# Pairing Grease and Charge: An Antibody Fv against a FeoA Family Protein

## The problem at the site

The target is a FeoA family protein from Candidatus Colimorpha enterica. Every structure and every binding outcome here is computed; none has been measured.

Target sequence: MTRKMSELKPGQSGRVTELHNTGDIRRRLLDLGFTPGSVVRCIGKSPLGDPTAFSVKGTVIAVRRADSEKITVAAEERKDNYR

Starting design, heavy and light chains: VH: EVQLQQSGPELVKPGASVKMSCKASGYAFDFNEMHWNKQSHGKSLEWIGYIWPLYDETGYNHKFKGKATLTVDKSSSTAYMDVRTLTSEDSAVYYCGRTVVFYLKYWGQGTTLTVSS VL: DVLMTQTPLSLPVSLGDQASISCRSSQTLEYSNVNHYLEWYLQKPGQSPKLLIYKASNLESGVPDRFSGSGSGTDFTLKISRVEAEDLGVYYCFQGFQIPHTFGGGTKLEIK

Structure prediction before any mutation:
Amino acid sequence: MTRKMSELKPGQSGRVTELHNTGDIRRRLLDLGFTPGSVVRCIGKSPLGDPTAFSVKGTVIAVRRADSEKITVAAEERKDNYR
Amino acid sequence: EVQLQQSGPELVKPGASVKMSCKASGYAFDFNEMHWNKQSHGKSLEWIGYIWPLYDETGYNHKFKGKATLTVDKSSSTAYMDVRTLTSEDSAVYYCGRTVVFYLKYWGQGTTLTVSS
Amino acid sequence: DVLMTQTPLSLPVSLGDQASISCRSSQTLEYSNVNHYLEWYLQKPGQSPKLLIYKASNLESGVPDRFSGSGSGTDFTLKISRVEAEDLGVYYCFQGFQIPHTFGGGTKLEIK
Repeated sequence: MTRKMSELKPGQSGRVTELHNTGDIRRRLLDLGFTPGSVVRCIGKSPLGDPTAFSVKGTVIAVRRADSEKITVAAEERKDNYR
Repeated sequence: EVQLQQSGPELVKPGASVKMSCKASGYAFDFNEMHWNKQSHGKSLEWIGYIWPLYDETGYNHKFKGKATLTVDKSSSTAYMDVRTLTSEDSAVYYCGRTVVFYLKYWGQGTTLTVSS
Repeated sequence: DVLMTQTPLSLPVSLGDQASISCRSSQTLEYSNVNHYLEWYLQKPGQSPKLLIYKASNLESGVPDRFSGSGSGTDFTLKISRVEAEDLGVYYCFQGFQIPHTFGGGTKLEIK
């Protein structure tokens, strides 16, 4: 089951499936490890609800909804190992 | 670890402009906001504004619109603040600060600006 | 603009005392009725500010547990259970909730 990365709530994780971002931001997201198969975790939201902070490959960064909604993720296995 | 290294002290005359720098060491420079704060001698801090390099986005305290301009050079991981039309009221220590999960965790050492005739 | 009012302006203490610093905002700092976007900073003489507490009550990594933060809405408190010499300096509350972000006027913690 896939959904947009923007739909992850704080504490939830997903495995990246596709990126529909374009231009320089696509390149930068790929460089940081937002690549198919990578696990991303939603860390928190800005006070105004946008942007949202995500963790990928040990790095925490903030991304606008306009970009996080262009990344699709799949639900991780129910009993995952991130504890 | 993340470090913010600010440019050295400036002594300038009224009416001039100054451009100070804040060099960040670290991964993902463009994905986090850089904020700037002013502290006049013996006074509290005033928030000037922020720049978010990834989106080329700025936000300013209305008190500093037209006075301060925030820019970045992504290739050198350096943020800049230009302060124009200097007066003695601009004499202060200026700090850059970098957010992590929307709060200012990392601060530069400060740049002292003295505006003197 | 959100006005941040700190009291007292000066707080003389003896080492080992409990200290309490108040911060009031002119508008609520509450988001979603759960999160309170208020931070506390300590600035020691000649140094940059250092983050102590975020979201009103969360202790930043490496900050001693004698520091605690509490409050909600518009009224916030920073407490130090037993003041040590390294705690002396000026404390600032800060709201990063609305632009412009604003600091309180500061509270100087100093020896009697």

Residues are numbered sequentially along each chain, not by an antibody scheme.

The target site mixes two chemistries. I25, L29, L32, I43, P47, P51, I61 and A62 offer nonpolar surface, while R28, K45, R64 and D67 carry charge. A binder has to cover the first group and answer the second. In the starting model the heavy chain does most of this work, and the light chain gathers at P47. Each mutant below is compared with the baseline, meaning the best design so far.

## CDR-H3 and the light chain near P47

What happens when the starting design takes two smallish replacements, heavy-chain V101→A in CDR-H3 and light-chain G96→S in CDR-L3?

Result: The mutant is predicted to bind more tightly and becomes the baseline. Heavy-chain V101 packs against target I43, whereas A101 only grazes I43, A53 and V60. Light-chain S96 touches P47 as lightly as G96 did. These contacts do not explain the gain.

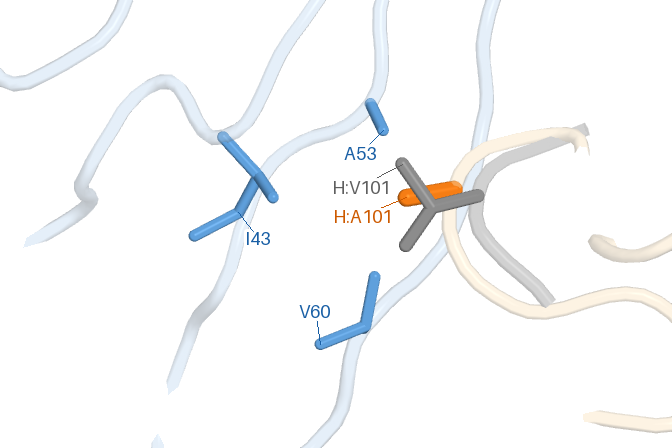
Heavy-chain V101→A near target I43, A53 and V60, with the old side chain gray, the new one orange and the target's residues blue. The close-ups each come from a single predicted structure, whose polar contacts are dashed; the text goes by what most predictions agree on, which may be fewer bonds.

How does the baseline respond to light-chain Y31→H in CDR-L1 together with light-chain I99→P in CDR-L3?

Result: Tighter binding is predicted, and this mutant is the new baseline. H31 still packs on target P47, as Y31 did, and its side chain adds a hydrogen bond to the P47 backbone. Position 99 has no steady target contact either way. The polar histidine ring may therefore help, though the pair was not separated.

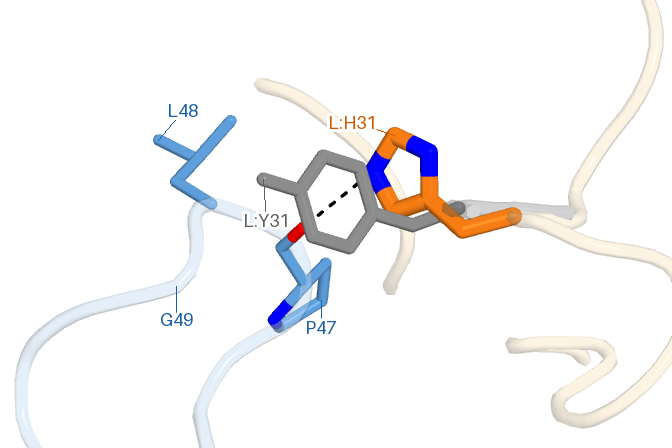
Light-chain Y31→H near target P47, L48 and G49.

## The heavy-chain loops around R28, V60 and R64

Two replacements fall in CDR-H1: heavy-chain Y27→F and N32→D. Does the prediction move?

Result: Hardly; the mutant is predicted to bind about as tightly, and the baseline stays. Y27 loses a hydrogen bond from its own backbone to target R28. The N32 side chain had bonded to the backbone of V60, while D32 merely brushes A62. Perhaps neither bond matters much, or the two effects cancel.

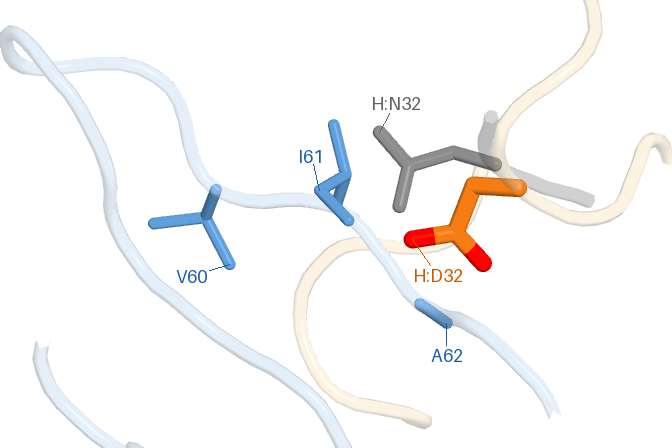
Heavy-chain N32→D near target V60, I61 and A62.

Now a hydroxyl leaves one position and appears at another: heavy-chain Y55→F in CDR-H2 and F102→Y in CDR-H3. What follows?

Result: The mutant is predicted to bind far more weakly, so the baseline is unchanged. In the baseline, Y55 packs on target R64 and D67, and its side chain hydrogen-bonds to D67 and to the R64 backbone. F102 packs on K45, S46, P51, T52, A53 and A62. The mutant yields no trustworthy modelled pose, so its contacts cannot be read. Phenylalanine at 55 cannot make tyrosine's hydroxyl bonds, which may be part of the cost.

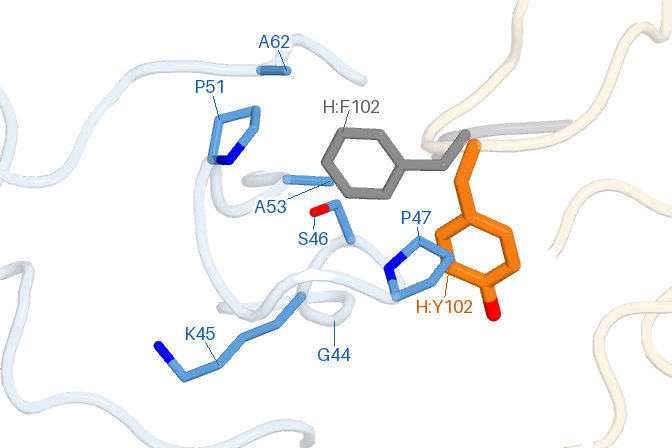
Heavy-chain F102→Y, laid onto the earlier design's pose, near target G44, K45, S46, P47, P51, A53 and A62.

Consider heavy-chain N32→F in CDR-H1 with heavy-chain L54→P in CDR-H2. How well does the pair fit?

Result: Far weaker binding is predicted, and the baseline stands. N32 bonds through its side chain to the V60 backbone, and L54 packs on target I25. Again the model settles on no reliable pose. Losing the N32 bond went with little change in the N32→D mutant, so phenylalanine's bulk or proline's rigidity seems a likelier cause.

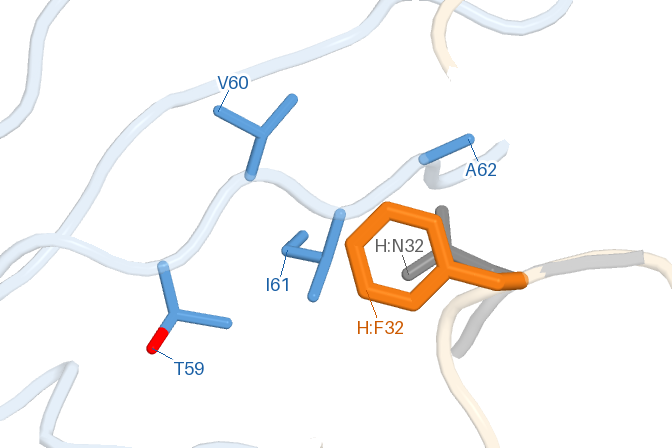
Heavy-chain N32→F, laid onto the earlier design's pose, near target T59, V60, I61 and A62.

What if heavy-chain Y55→N in CDR-H2 is joined by light-chain H31→Y, which restores the starting residue in CDR-L1?

Result: This mutant, too, is predicted to bind far more weakly; the baseline holds. Y55 gives up all its contacts with target R64 and D67, and N55 finds no steady partner. Light-chain Y31 keeps packing on P47 but lacks H31's hydrogen bond. Heavy-chain F31 and W52 also lose V63. Asparagine is smaller and has no aromatic ring, which probably hurts, but each replacement's share is unknown.

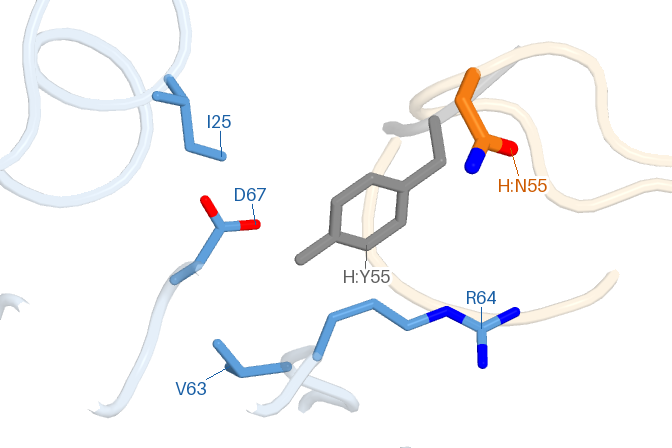
Heavy-chain Y55→N near target I25, V63, R64 and D67.

## From P47 across to R64

Light-chain Y37→R in CDR-L1 and S96→E in CDR-L3 bring two opposite charges. Do they suit the site?

Result: The mutant is predicted to bind more weakly, and the baseline remains. R37 still packs on target P47, but E96 loses S96's slight touch. Light-chain H31 loses both its packing and its hydrogen bond at P47. New packing by light-chain V34 on P47 and heavy-chain A28 on L32 does not make up for this. Charge probably offers little to a nonpolar proline.

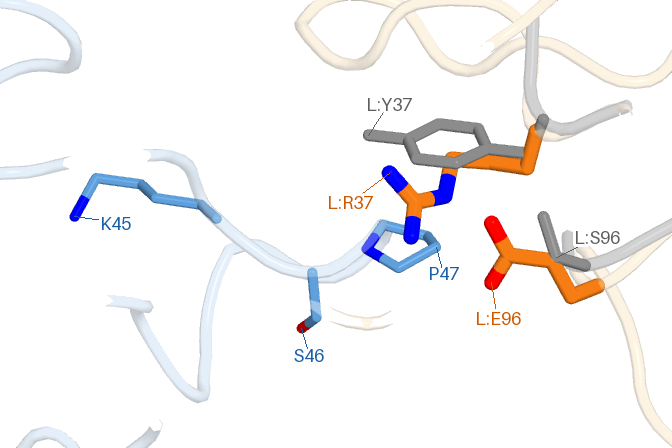
Light-chain Y37→R and S96→E near target K45, S46 and P47.

Can heavy-chain F31→M in CDR-H1 and E57→Q in CDR-H2 stand in for the originals?

Result: Predicted binding is far weaker, leaving the baseline in place. F31 packs on target R28, L29, L32, I61 and V63 and shares a backbone-to-backbone hydrogen bond with A62; M31 reaches only T59 and I61. Q57 keeps a hydrogen bond to R64 but not E57's salt bridge, since glutamine is uncharged. Either loss could matter, and the pair cannot tell them apart.

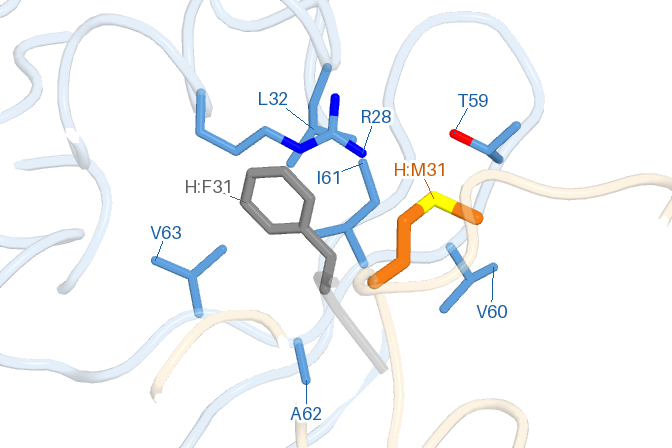
Heavy-chain F31→M near target R28, L32, T59, V60, I61, A62 and V63.

Two aromatic light-chain residues change at once: Y37→F in CDR-L1 and F97→T in CDR-L3. What is the effect?

Result: Little, if any; the mutant is predicted to bind about as tightly, and the baseline is kept. F37 still packs on target P47, while T97 only skims it. H31 loses its P47 contacts as V34 gains packing there. The remaining nonpolar cover on P47 may be enough.

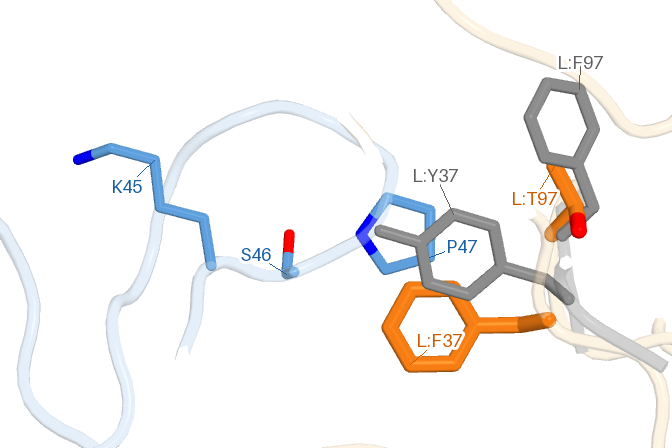
Light-chain Y37→F and F97→T near target K45, S46 and P47.

How much depends on heavy-chain W52→L in CDR-H2, paired with light-chain A56→G in CDR-L2?

Result: The pair is predicted to bind more weakly than the baseline, which stays. W52 packs on target P51, A62, V63 and R64; the smaller L52 only brushes P51. Position 56 has no steady contact before or after, so suspicion falls on W52, without proof. Heavy-chain F31 also loses V63, and light-chain H31 and F97 lose their packing on P47.

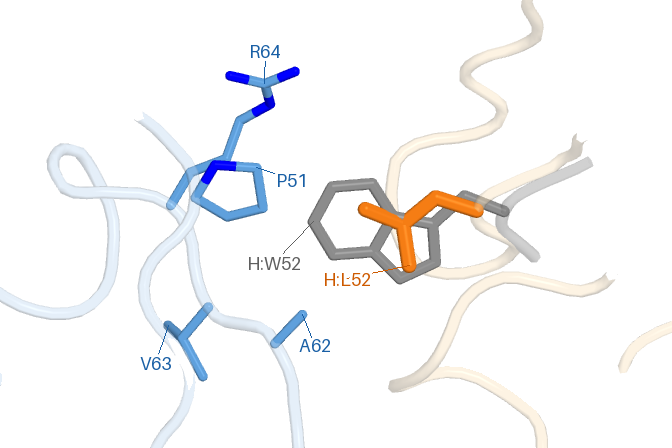
Heavy-chain W52→L near target P51, A62, V63 and R64.

Next come heavy-chain F102→K in CDR-H3 and light-chain Y37→M in CDR-L1. Is a long, flexible side chain a fair substitute for a ring?

Result: Not by this prediction, which has the mutant binding far more weakly; the baseline is retained. F102 covers six target residues from K45 to A62, while K102 packs only on S46. M37 barely meets P47, and W52 loses V63. Lysine's positive charge probably sits poorly among nonpolar residues and beside target K45.

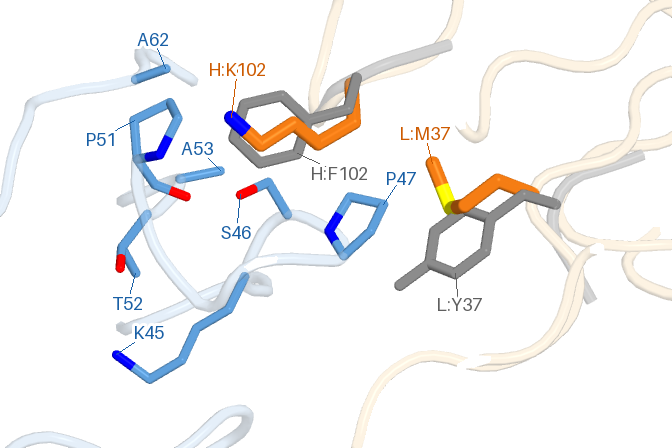
Heavy-chain F102→K and light-chain Y37→M near target K45, S46, P47, P51, T52, A53 and A62.

What do heavy-chain A101→M and F102→H, neighbors in CDR-H3, do together?

Result: The mutant is predicted to bind far more weakly, and the baseline persists. Yet M101 gains packing on target I43 and V60, and H102 keeps most of F102's contacts, losing A62. The H102 side chain even adds hydrogen bonds to the backbones of G44 and S46. Elsewhere, D30 packs on R28, while N32 loses its bond to V60. The contacts do not account for so large a drop; histidine's greater polarity is one possible factor.

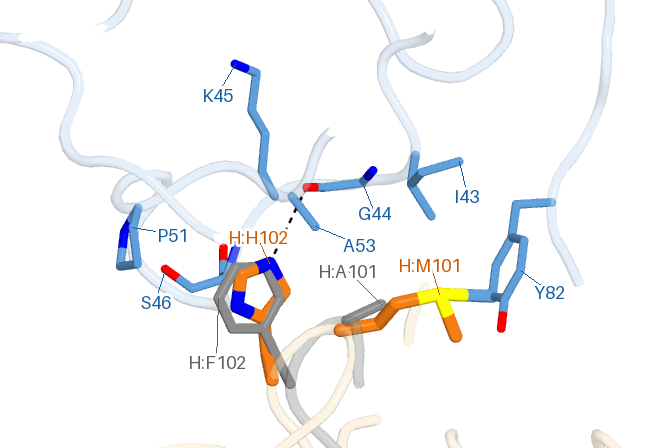
Heavy-chain F102→H and A101→M near target I43, G44, K45, S46, P51, A53 and Y82.

## I25, P51 and the arginines

Heavy-chain E33→F in CDR-H1 swaps charge for a ring, and heavy-chain L54→I in CDR-H2 is a close match in size. Where does this lead?

Result: Tighter binding is predicted, and the mutant becomes the baseline. E33 has no steady target contact, whereas F33 packs on P51. I54 keeps L54's packing on I25, and A28 now packs on L32. A nonpolar ring against proline is a plausible source of the gain, though L54→I may contribute.

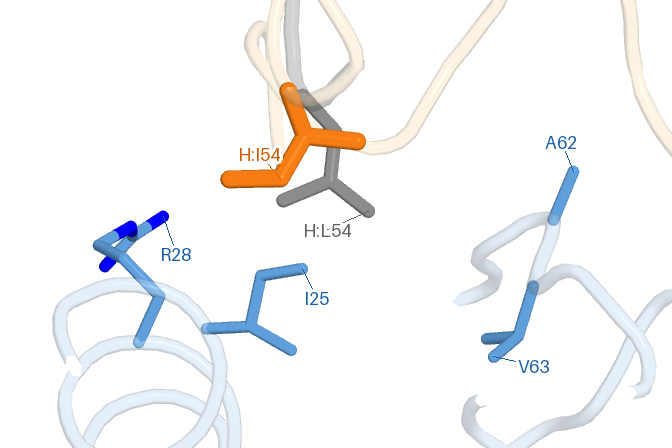
Heavy-chain L54→I near target I25, R28, A62 and V63.

Heavy-chain D30→S in CDR-H1 and Y55→T in CDR-H2 both leave small polar side chains. Are they adequate?

Result: The prediction is far weaker binding, so the baseline stays. D30 packs on target R28 and forms a salt bridge with it; uncharged S30 manages only a hydrogen bond. T55 replaces none of Y55's contacts with I25, R64 and D67. F31 gains I25 and K74 gains R28, but A28 loses L32 and F31 loses V63. Losing the charge and the ring likely both cost something.

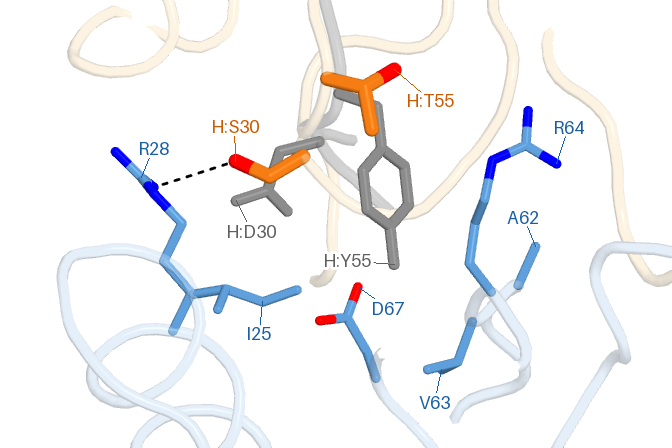
Heavy-chain Y55→T and D30→S near target I25, R28, A62, V63, R64 and D67.

If heavy-chain D30→N keeps the approximate size in CDR-H1, and light-chain Y37→I keeps CDR-L1 nonpolar, is that enough?

Result: The mutant is predicted to bind more weakly, and the baseline is not replaced. N30 still packs on target R28 but, lacking charge, forms no salt bridge. Y37 packs on P47 and bonds through its side chain to the K45 backbone; I37 only grazes P47. F31 gains I25 and V34 gains P47, without offsetting the losses.

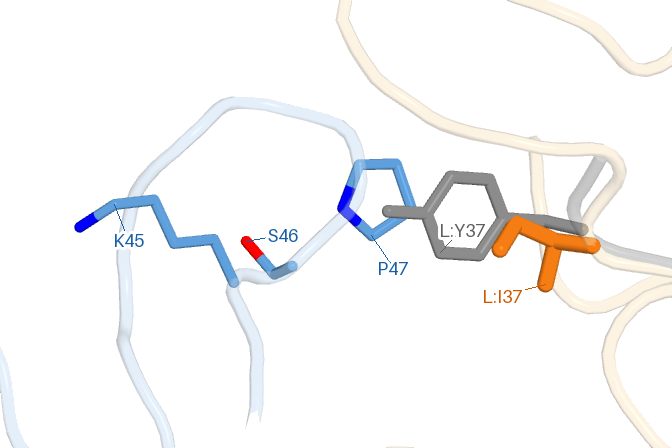
Light-chain Y37→I near target K45, S46 and P47.

Finally, heavy-chain A28→D in CDR-H1 accompanies heavy-chain Y55→P in CDR-H2. What is the outcome?

Result: Weaker binding is predicted, and the baseline stands. D28 keeps A28's packing on target L32 and adds T59, while P55 barely meets R64. F31 trades V63 for I25. Proline has neither tyrosine's ring nor its hydroxyl, so position 55 is the likelier problem, though the pair leaves this open.

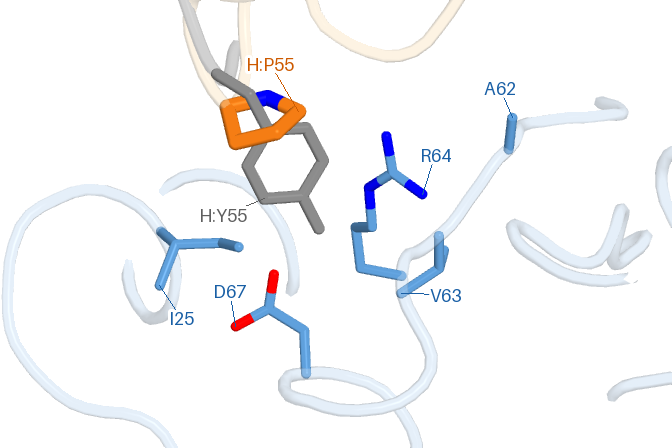
Heavy-chain Y55→P near target I25, A62, V63, R64 and D67.

## The finished design

The overall best is the E33→F, L54→I mutant, which also carries heavy-chain V101→A and light-chain Y31→H, G96→S and I99→P. It is predicted to bind far more tightly than the starting design.

Final design, heavy and light chains: VH: EVQLQQSGPELVKPGASVKMSCKASGYAFDFNFMHWNKQSHGKSLEWIGYIWPIYDETGYNHKFKGKATLTVDKSSSTAYMDVRTLTSEDSAVYYCGRTVAFYLKYWGQGTTLTVSS VL: DVLMTQTPLSLPVSLGDQASISCRSSQTLEHSNVNHYLEWYLQKPGQSPKLLIYKASNLESGVPDRFSGSGSGTDFTLKISRVEAEDLGVYYCFQSFQPPHTFGGGTKLEIK

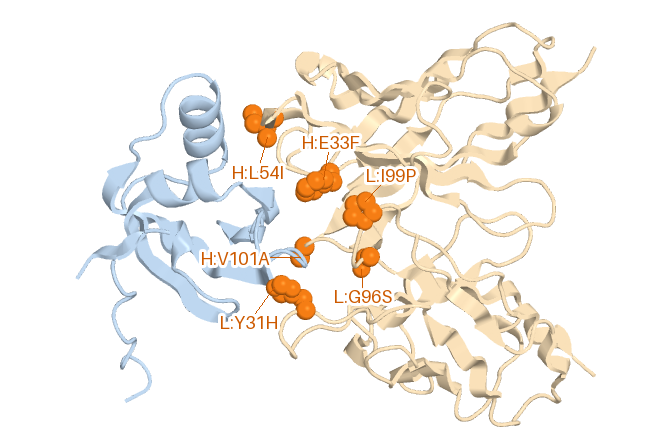
The whole final complex, target pale blue and binder pale orange, with side chains that differ from the start as orange spheres.

## What this target wants from a binder

Every mutant here pairs two replacements, so these lessons are what the predictions favor, not isolated effects.

Heavy-chain position 55 favors tyrosine, which offers both a ring and a hydroxyl to target I25, R64 and D67; F, N, T and P all come with weaker predictions. Position 102 favors phenylalanine against the stretch from K45 to A62; avoid Y, K and H. Large aromatics also look best at 31 and 52, and F33 adds cover on P51.

The target's arginines favor acids: D30 for R28 and E57 for R64. Uncharged stand-ins accompany losses. At 54, leucine or isoleucine can cover I25, while proline is a risk. At 101, alanine is favored over valine, for reasons the contacts do not show.

The light chain's task is P47. H31 looks helpful, and position 37 seems to want an aromatic: phenylalanine is tolerated, whereas R, M and I appear in weaker mutants. F97 may be more negotiable.